The surface this antibody covers on a Burkholderiales lipoprotein is built mostly from short helices and the loops around them. Leucines, prolines and a valine give it a largely nonpolar face, bordered by polar and charged side chains. The binder is an Fv, with VH and VL each numbered sequentially. All structures and changes in binding described here come from computation, not measurement.

The target sequence is: MHRLMRILACSSLAASLAACSSLLPRGSSVTLSPFASYEEAKAAFDRIEPYQTPVAKLAELGFDPAATANVTVIPYPEVVARLAPHPGVPLDALDRGVRDCLLAQTACRAYVYRFSQQSRKREGEFLTDFFNFRRITHIEGWRFEAMVVARDGLVLFKNAGGEPRIDLTERQVNPLGPFQSGGEAAAGLIKR

The starting design is: VH: QVQLVQSGAEVKKPGSSVKVSCKASGYTSKYAIIHWVRQAPGQGLEWMGVIISVLQMTDYNQRFKGRVTITADESTSTAYMELSSLRSEDTAVYYCARQDEDIGVMAYWGQGTLVTVSS VL: DIVMTQTPLSLSVTPGQPASISCRSSRSLLDPFGDQSLHWYLQKPGQSPQLLIYKASNRFIGVPDRFSGSGSGTDFTLKISRVEAEDVGVYYCSQSVSSVITFGQGTKLEIK

Structure prediction before any mutation:
């Protein structure tokens, strides 16, 4: 009994130590989106049709106006501020949906969506990175931003932007590794 | 209650210009939308144009092409309509009308300004 | 431009009796938002126009309930259930579905 328990305890400790190396951070991923990719978000956004898509259908397309994360409701005063062209531009020179919103006053509002996915991966030899001798972080992802302008439950106008491909590399070199205290390492951002 | 007070009556000669003012008082918003409508003696109503005050953005009835200019001064809550190259047919009462922000329709009217064009 | 045609152009009514004014447009006044963009104004003698009915059937604030509006598409009606002396004036229909706002010719209502 005691010998078998000691053998099992040593095996459990050894297995725990082996599992610890697999727990070391090699990367992380943050997803703030109902979509898996920029292309999915864009494809869903392209199905929104001004003067045809009701606001009630936006949730089915992944653009839920009632979501508490990733969406901001913009009331008419701020819509005016964002859409204001240069002075002297006539109303009939505007996109039809923009013009109808400006004339609708309090019945007009906008929904601003911010979707993103970002992953950070440490590259290079594991021991040099773990002991802080050299740290190379590769940042990949995408960001999709959209504005949907609506009046009385009908979409009037849409536009989108963002960064389809984020591809950055940060480098941190610490010649003294874990003994390099107080010094700031220079982080370099290098596009691929 | 929104109230619109317009400038006084004017008598003008053909070929001249007139500028009518429309001052808002009471509760008002800097996002006011002001329309201008005229009425010749014994005739119906004719829409001239609109301004979104804070943006200085206008739209005009093409019937008045090049002769009408609508402006606004947010600091004084005053809109203006200027009609140039006056003709005798421009003799009318000129009204400003503010759009109600919730229903989006001309709801609050000034008292009107008589402009008489005669030689 | 959208032509607005009112009938009758003049109406003489005994106090307490109903009155009805028709407005016909050259195009449908249904907008993309499901509203009938047809409005009714009253211009009392010596006064500015005042809004009575907006979007075909909605009474503006302070308008007595004896005024009602109905209709859709191109045909609209304003009704006064019991005409009072203060209802005298000229009634105009107006459309705002197009960028150029237009009015009917007016219907003059008088008391017999």
């Amino acid at each position: 009994m005691h010998r078998l328990m000691r053998i099992l305890a040593c095996s459990s400790l050894a297995a725990s130590l082996a599992a610890c190396s697999s727990l070391l951070p090699r990367g992380s991923s943050v997803t703030l989106s109902p979509f898996a990719s920029y292309e999915e978000a864009k494809a869903a956004f392209d199905r929104i049709e001004p003067y045809q898509t009701p606001v009630a259908k936006l949730a089915e397309l992944g653009f839920d106006p009632a979501a508490t994360a990733n969406v901001t409701v913009i009331p008419y005063p701020e819509v005016v501020a964002r859409l204001a062209p240069h002075p002297g531009v006539p109303l009939d020179a505007l996109d039809r949906g923009v013009r109808d919103c400006l004339l609708a006053q309090t019945a007009c509002r906008a929904y601003v969506y911010r979707f993103s996915q970002q992953s950070r991966k440490r590259e290079g030899e594991f021991l040099t990175d773990f002991f802080n001798f050299r740290r190379i972080t590769h940042i990949e992802g995408w960001r999709f931003e959209a504005m949907v302008v609506a009046r009385d439950g009908l979409v009037l106008f849409k536009n989108a932007g963002g960064e389809p491909r984020i591809d950055l590399t940060e480098r941190q070199v610490n010649p003294l590794g874990p003994f390099q205290s107080g010094g700031e390492a220079a982080a370099g951002l290098i596009k691929r | 209650q929104v109230q619109l007070v317009q400038s006084g009556a004017e008598v003008k000669k053909p070929g001249s210009s007139v500028k009518v003012s429309c001052k808002a008082s009471g509760y008002t918003s800097k996002y006011a939308i002001i329309h201008w409508v005229r009425q010749a003696p014994g005739q119906g109503l004719e829409w001239m144009g609109v301004i979104i005050s804070v943006l200085q953005m206008t739209d005009y009835n093409q019937r008045f092409k090049g002769r009408v200019t609508i402006t606004a001064d947010e600091s004084t809550s005053t809109a203006y309509m200027e009609l140039s190259s006056l003709r005798s047919e421009d003799t009318a009462v000129y009204y400003c009308a503010r759009q109600d922000e919730d229903i989006g329709v001309m709801a609050y009217w000034g008292q009107g300004t008589l402009v008489t064009v005669s030689s | 431009d959208i032509v607005m045609t009112q009938t009758p152009l003049s109406l003489s009514v005994t106090p307490g009796q109903p009155a009805s004014i028709s407005c016909r447009s050259s195009r449908s006044l249904l907008d993309p938002f499901g509203d009938q963009s047809l409005h009714w104004y009253l211009q009392k003698p010596g006064q500015s126009p005042q809004l009575l009915i907006y979007k075909a059937s909605n009474r503006f604030i302070g308008v007595p309930d004896r005024f009602s509006g109905s209709g859709s598409g191109t045909d609209f009606t304003l009704k006064i259930s019991r005409v009072e002396a203060e209802d005298v004036g000229v009634y105009y229909c107006s459309q705002s579905v197009s960028s150029v706002i237009t009015f009917g010719q007016g219907t003059k209502l008088e008391i017999k």

Binder residues are marked VH or VL, and unmarked residues belong to the target. Each candidate is made from the incumbent, the best design so far, and compared with it.

The first candidate, VH Y31F + VL F33A, is predicted to bind more strongly than the starting design. In CDR-H1, VH Phe31 rests on Tyr76, Pro77 and Val80 just as tyrosine does. In CDR-L1, VL Ala33 keeps Leu154 but gives up the ring's contacts with Arg151, Asp152 and Leu156. VL Asp31 now forms a salt bridge with Arg151, and VL Lys55 no longer sits near that like charge. Removing the ring may let the charges settle better, though neither mutation is tested alone. Both are carried forward.

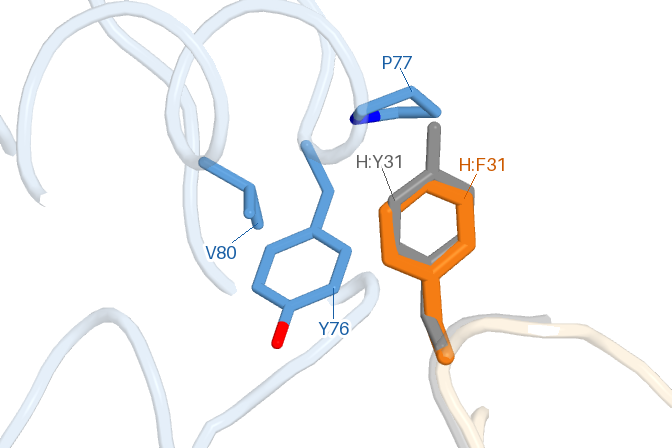
VH Y31F beside Tyr76, Pro77 and Val80, with the old side chain gray, the new one orange and target residues blue. Only one of the repeated predictions is pictured each time, with dashes for its possible hydrogen bonds; a bond that most other predictions lack is treated as absent in the text.

The VH Q99K candidate is expected to show weaker binding than the incumbent. VH Gln99, in CDR-H3, hydrogen bonds to Gln105 and the backbone of Leu103. Lysine keeps only the latter bond, and VH Glu101 loses its backbone pairing with Thr106. An amide both donates and accepts hydrogen bonds, whereas lysine only donates, which may explain the loss.

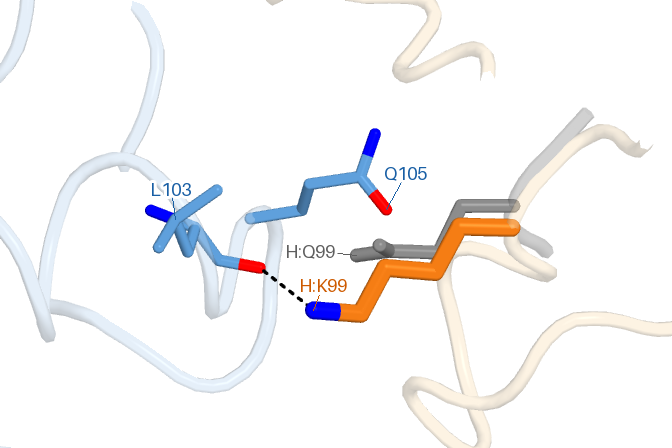
VH Q99K with Leu103 and Gln105.

With VH D100E + VL P32T, the modelled grip on the target is far looser. VH residue 100 only grazes Gln105 in either form, and VL Thr32 lies against Tyr51 as proline does. VL Lys55 returns to the vicinity of Arg151, but the contacts hardly explain so large a drop. Proline may be needed to hold the loop's shape.

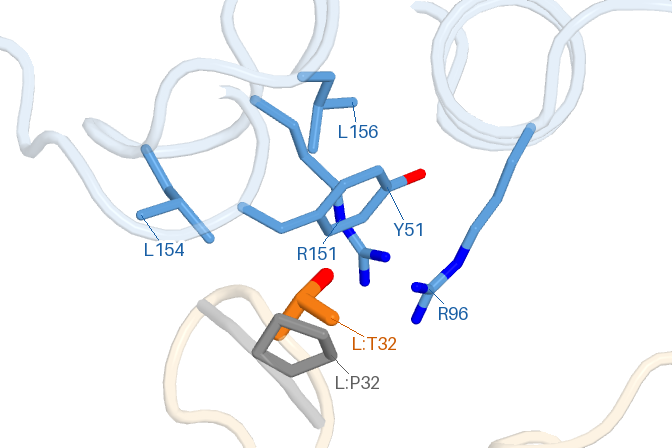
VL P32T with Tyr51, Arg96, Arg151, Leu154 and Leu156.

The model says VH T58K leaves the interface about as strong as before. This CDR-H2 residue bonds to Leu91 backbone to backbone, which lysine can do as well as threonine. VH Ile52 loses contact with Leu91 at no evident cost. The incumbent stays.

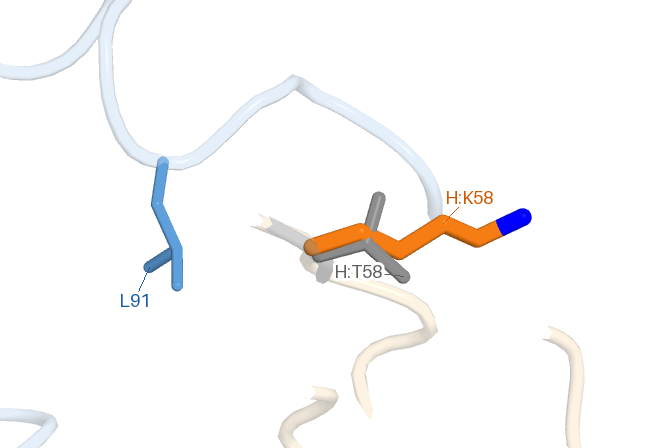
VH T58K with Leu91.

The binder with VH F31Y + VH D59F is predicted to underperform the incumbent. The restored VH Tyr31 makes the same contacts as phenylalanine. VH Phe59 lies against Leu91 and Asp92, removing aspartate's repulsion with Asp92 but also its salt bridge with Arg99. That may be a poor exchange, although the reversion could contribute.

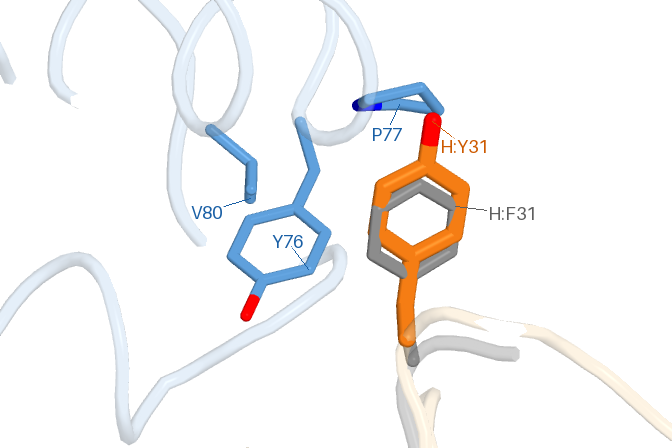
VH F31Y with Tyr76, Pro77 and Val80.

For VH Q99Y, computed binding is far weaker than the incumbent's, and no reliable bound structure emerges. A bulky ring probably cannot fit where glutamine reaches Leu103 and Gln105.

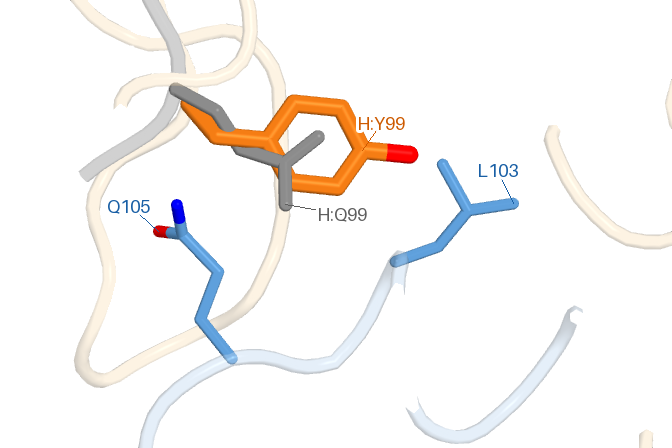
VH Q99Y with Leu103 and Gln105.

The VH T58V + VL D31S candidate is expected to bind more weakly. VH Val58 preserves the backbone bond to Leu91. VL Ser31, however, has no lasting target contact in place of the salt bridge with Arg151, and VL Lys55 again approaches that arginine. The altered charge balance is a plausible cause, though it is not isolated.

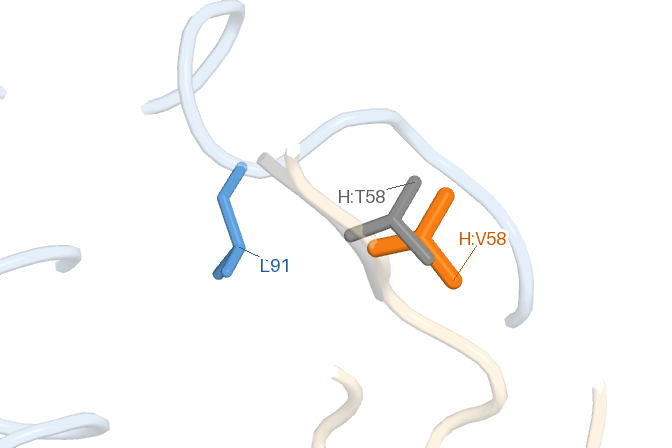
VH T58V with Leu91.

The predicted grip of VH L55Y + VH D59G is looser than before. VH Leu55, in CDR-H2, nestles against Val80, Ala84 and Leu102, and tyrosine misses Leu102. VH Gly59 gives up the Arg99 salt bridge and scarcely reaches Leu91. Nearby, VH Ile52 loses Leu91 and Leu103, while VH Met57 shifts from Val89 toward Pro85 and Leu102. Together the mutations appear to unsettle the loop's nonpolar packing.

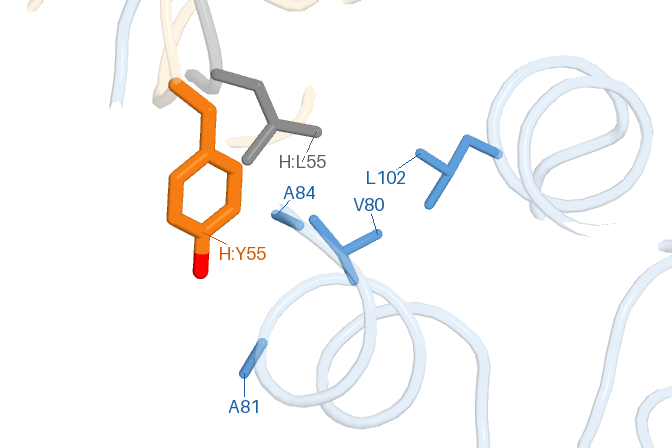
VH L55Y with Val80, Ala81, Ala84 and Leu102.

According to the model, VH I33T + VH L55T greatly weakens the interface, leaving no dependable docked structure. In the incumbent, VH Ile33 presses on Leu103 and Gln105, and VH Leu55 covers a nonpolar patch. Smaller, more polar threonines would probably cover these surfaces poorly.

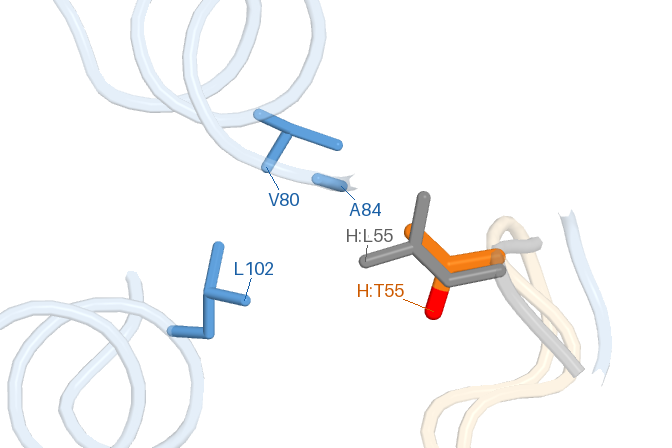
VH L55T with Val80, Ala84 and Leu102.

The binder with VH L55I + VH Q99Y is predicted to fall far short of the incumbent and cannot be placed on the target with confidence. VH Q99Y does this by itself, so the pair reveals little about isoleucine.

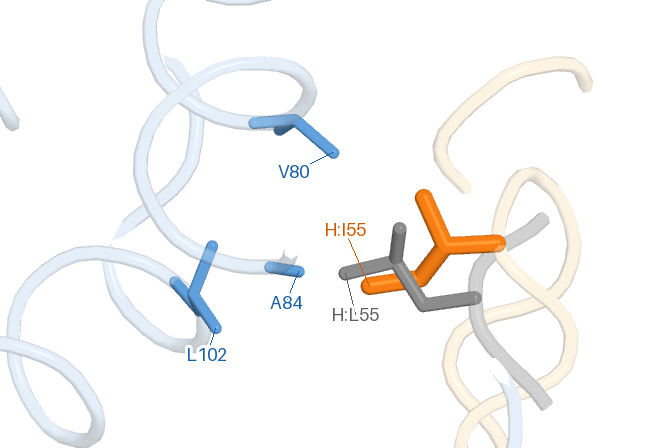
VH L55I with Val80, Ala84 and Leu102.

When VH D102S + VL A33K is assessed, computed binding is much weaker, and the bound arrangement is uncertain. The mutations replace an aspartate that hydrogen bonds to Thr106 and an alanine that touches Leu154, bringing a positive charge to the region of Arg151. Either could be responsible.

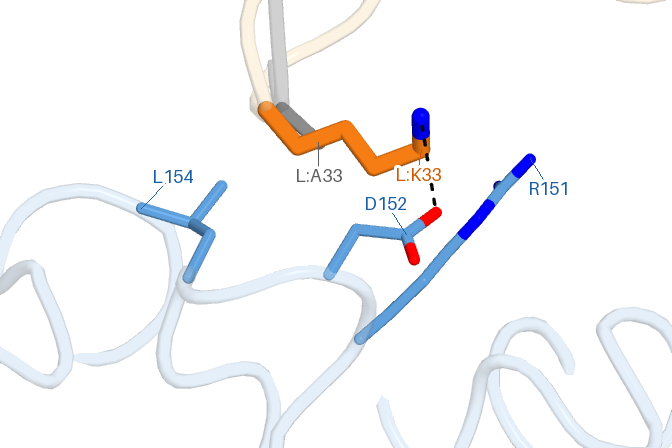
VL A33K with Arg151, Asp152 and Leu154.

The VH F31Y + VH L55V candidate is expected to bind on par with the incumbent. VH Tyr31 keeps the usual contacts. VH Val55 retains Ala84 but loses Val80, Leu102 and a backbone bond to Gly88, while VH Met57 gains Pro85. Unless the mutations offset each other, a smaller nonpolar residue suffices here, and the tyrosine hydroxyl matters little. Neither is kept.

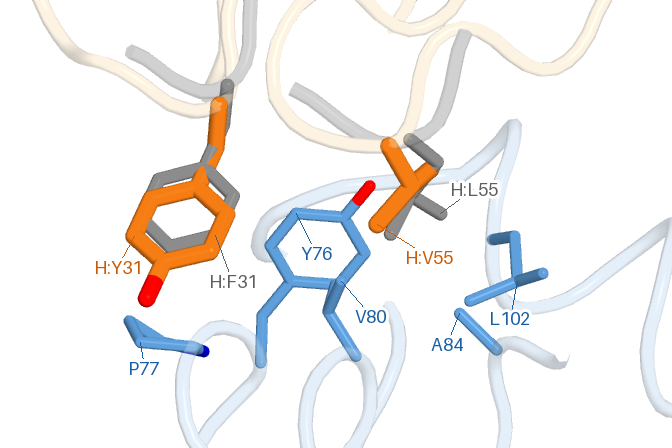
VH F31Y + VH L55V with Tyr76, Pro77, Val80, Ala84 and Leu102.

With VH D100N + VH E101S, the modelled grip loosens. VH Asn100 still only brushes Gln105, and VH Ser101 preserves glutamate's packing on Gln105 and backbone bonds to Thr106. These contacts do not explain the decline, though CDR-H3 does lose negative charge.

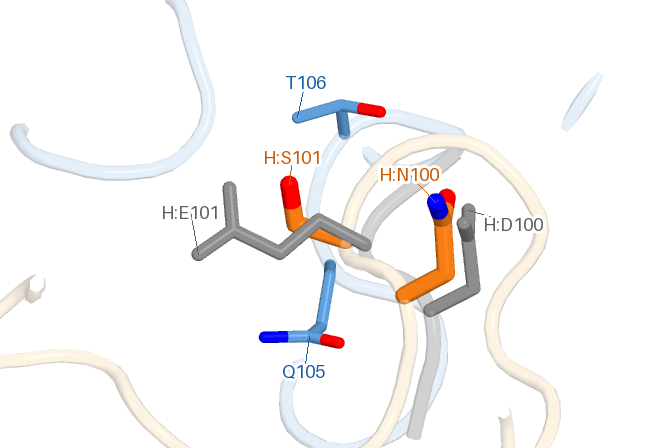
VH D100N + VH E101S with Gln105 and Thr106.

The model says VL D35N + VL V100L strengthens the interface. VL Asp35, in CDR-L1, sits close to the like charge of Asp152, whereas neutral asparagine hydrogen bonds to that residue. VL residue 100, in CDR-L3, makes no sustained contact before or after. Turning repulsion into a hydrogen bond is the likelier explanation, but the mutations are not separated. Both enter the incumbent.

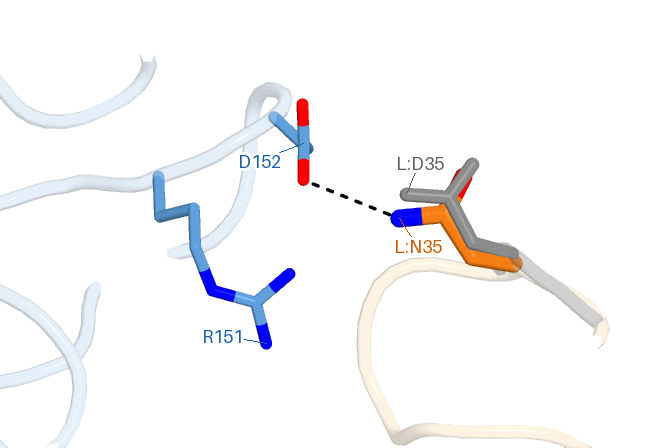
VL D35N with Arg151 and Asp152.

The binder with VL Q36N is predicted to outbind the incumbent. Neither amide holds a steady contact with the target, so the shorter side chain probably acts by reshaping CDR-L1. VL Asp31 leaves its salt bridge with Arg151 to lie against Leu154, and VL Pro32 moves from Tyr51 to Gln52. VH Val50 gains Leu103, while VH Leu55 loses Leu102. This mutation is carried forward.

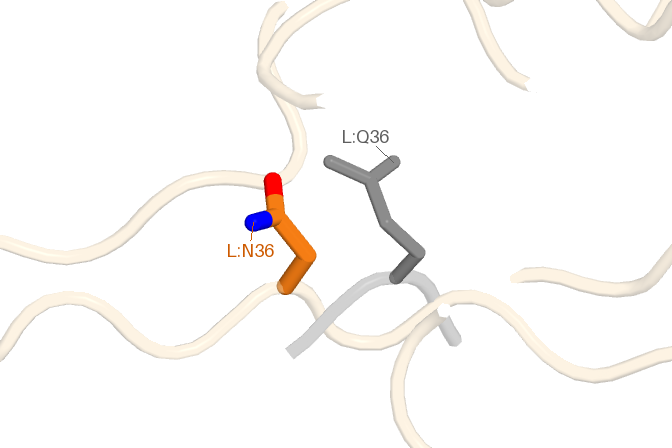
VL Q36N, with no target residue near enough to be drawn.

For VH D100L + VL D31E, computed binding is weaker than the incumbent's. VH Leu100, like aspartate, hardly meets Gln105. VL Glu31 trades Leu154 for a salt bridge with Arg151. VH Asp102 also pairs with Arg151, but comes near Asp152. Meanwhile VH Glu101 loses its packing on Gln105 and its backbone bonds to Thr106, which may cost more than the new salt bridges return.

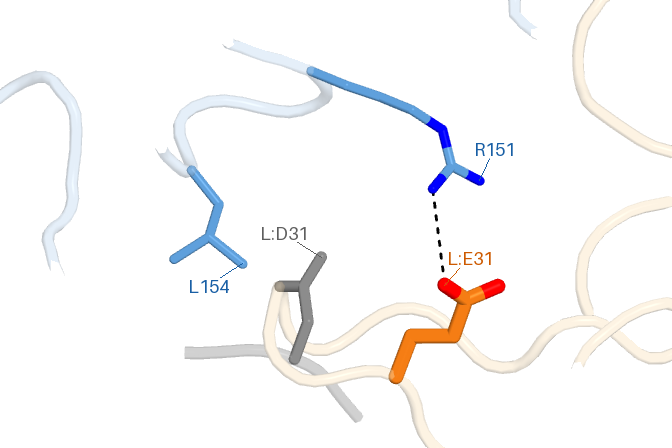
VL D31E with Arg151 and Leu154.

VH Q99K, now made in the newer incumbent, is expected to show weaker binding. Lysine again holds the Leu103 backbone but misses Gln105, and VH Glu101 again loses its backbone pairing with Thr106. The repetition suggests that glutamine helps position this part of CDR-H3.

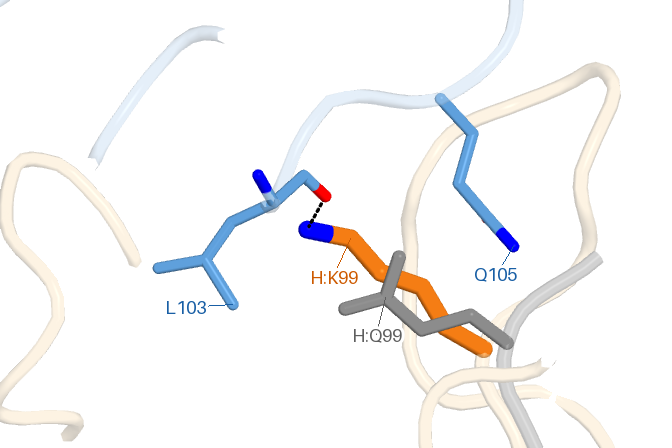
VH Q99K in the newer incumbent, with Leu103 and Gln105.

The best design overall carries VH Y31F and VL F33A + D35N + Q36N + V100L. It is predicted to bind far more strongly than the start, with a confidently modelled interface.

Its sequence is: VH: QVQLVQSGAEVKKPGSSVKVSCKASGYTSKFAIIHWVRQAPGQGLEWMGVIISVLQMTDYNQRFKGRVTITADESTSTAYMELSSLRSEDTAVYYCARQDEDIGVMAYWGQGTLVTVSS VL: DIVMTQTPLSLSVTPGQPASISCRSSRSLLDPAGNNSLHWYLQKPGQSPQLLIYKASNRFIGVPDRFSGSGSGTDFTLKISRVEAEDVGVYYCSQSVSSLITFGQGTKLEIK

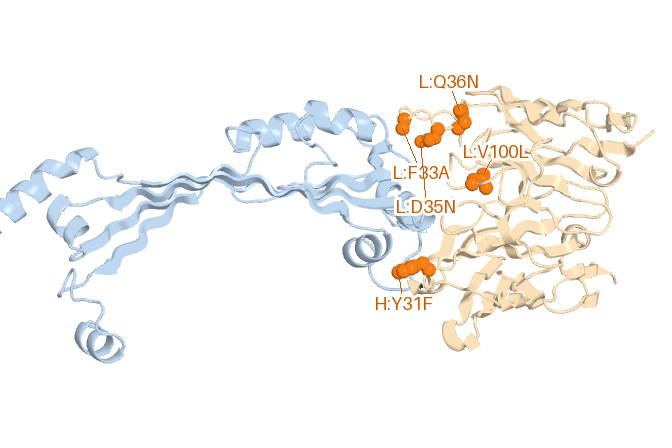
The final complex, with the target pale blue, the binder pale orange and side chains that differ from the start as orange spheres.

Against this target, the predictions favor nonpolar VH side chains over the helical face: an aromatic at 31 for Tyr76, Pro77 and Val80, and Ile33, Val50, Ile52, Leu55 and Met57 over the surface spanning Ala84, Leu91, Leu102 and Leu103. Valine appears tolerable at VH 55, and VH 58, which binds through its backbone, accepts lysine. At the polar border they favor VH Gln99 over lysine or tyrosine, with VH Glu101 and VH Asp102 bonded to Thr106. Candidates replacing VH Asp59 or VH Asp100 all fare worse, though always with another mutation present.

In VL, the favored arrangement places Asp31, Pro32 and a small Ala33 against Leu154, a neutral Asn35 beside Asp152, and the shorter Asn36 away from the interface. VL Lys55 forms a salt bridge with Asp152 in the final model. The predictions argue against bulk at VH 99, polar replacements across the nonpolar patch, like charges beside Arg151 or Asp152, and salt bridges gained at the expense of the backbone bonds to Thr106.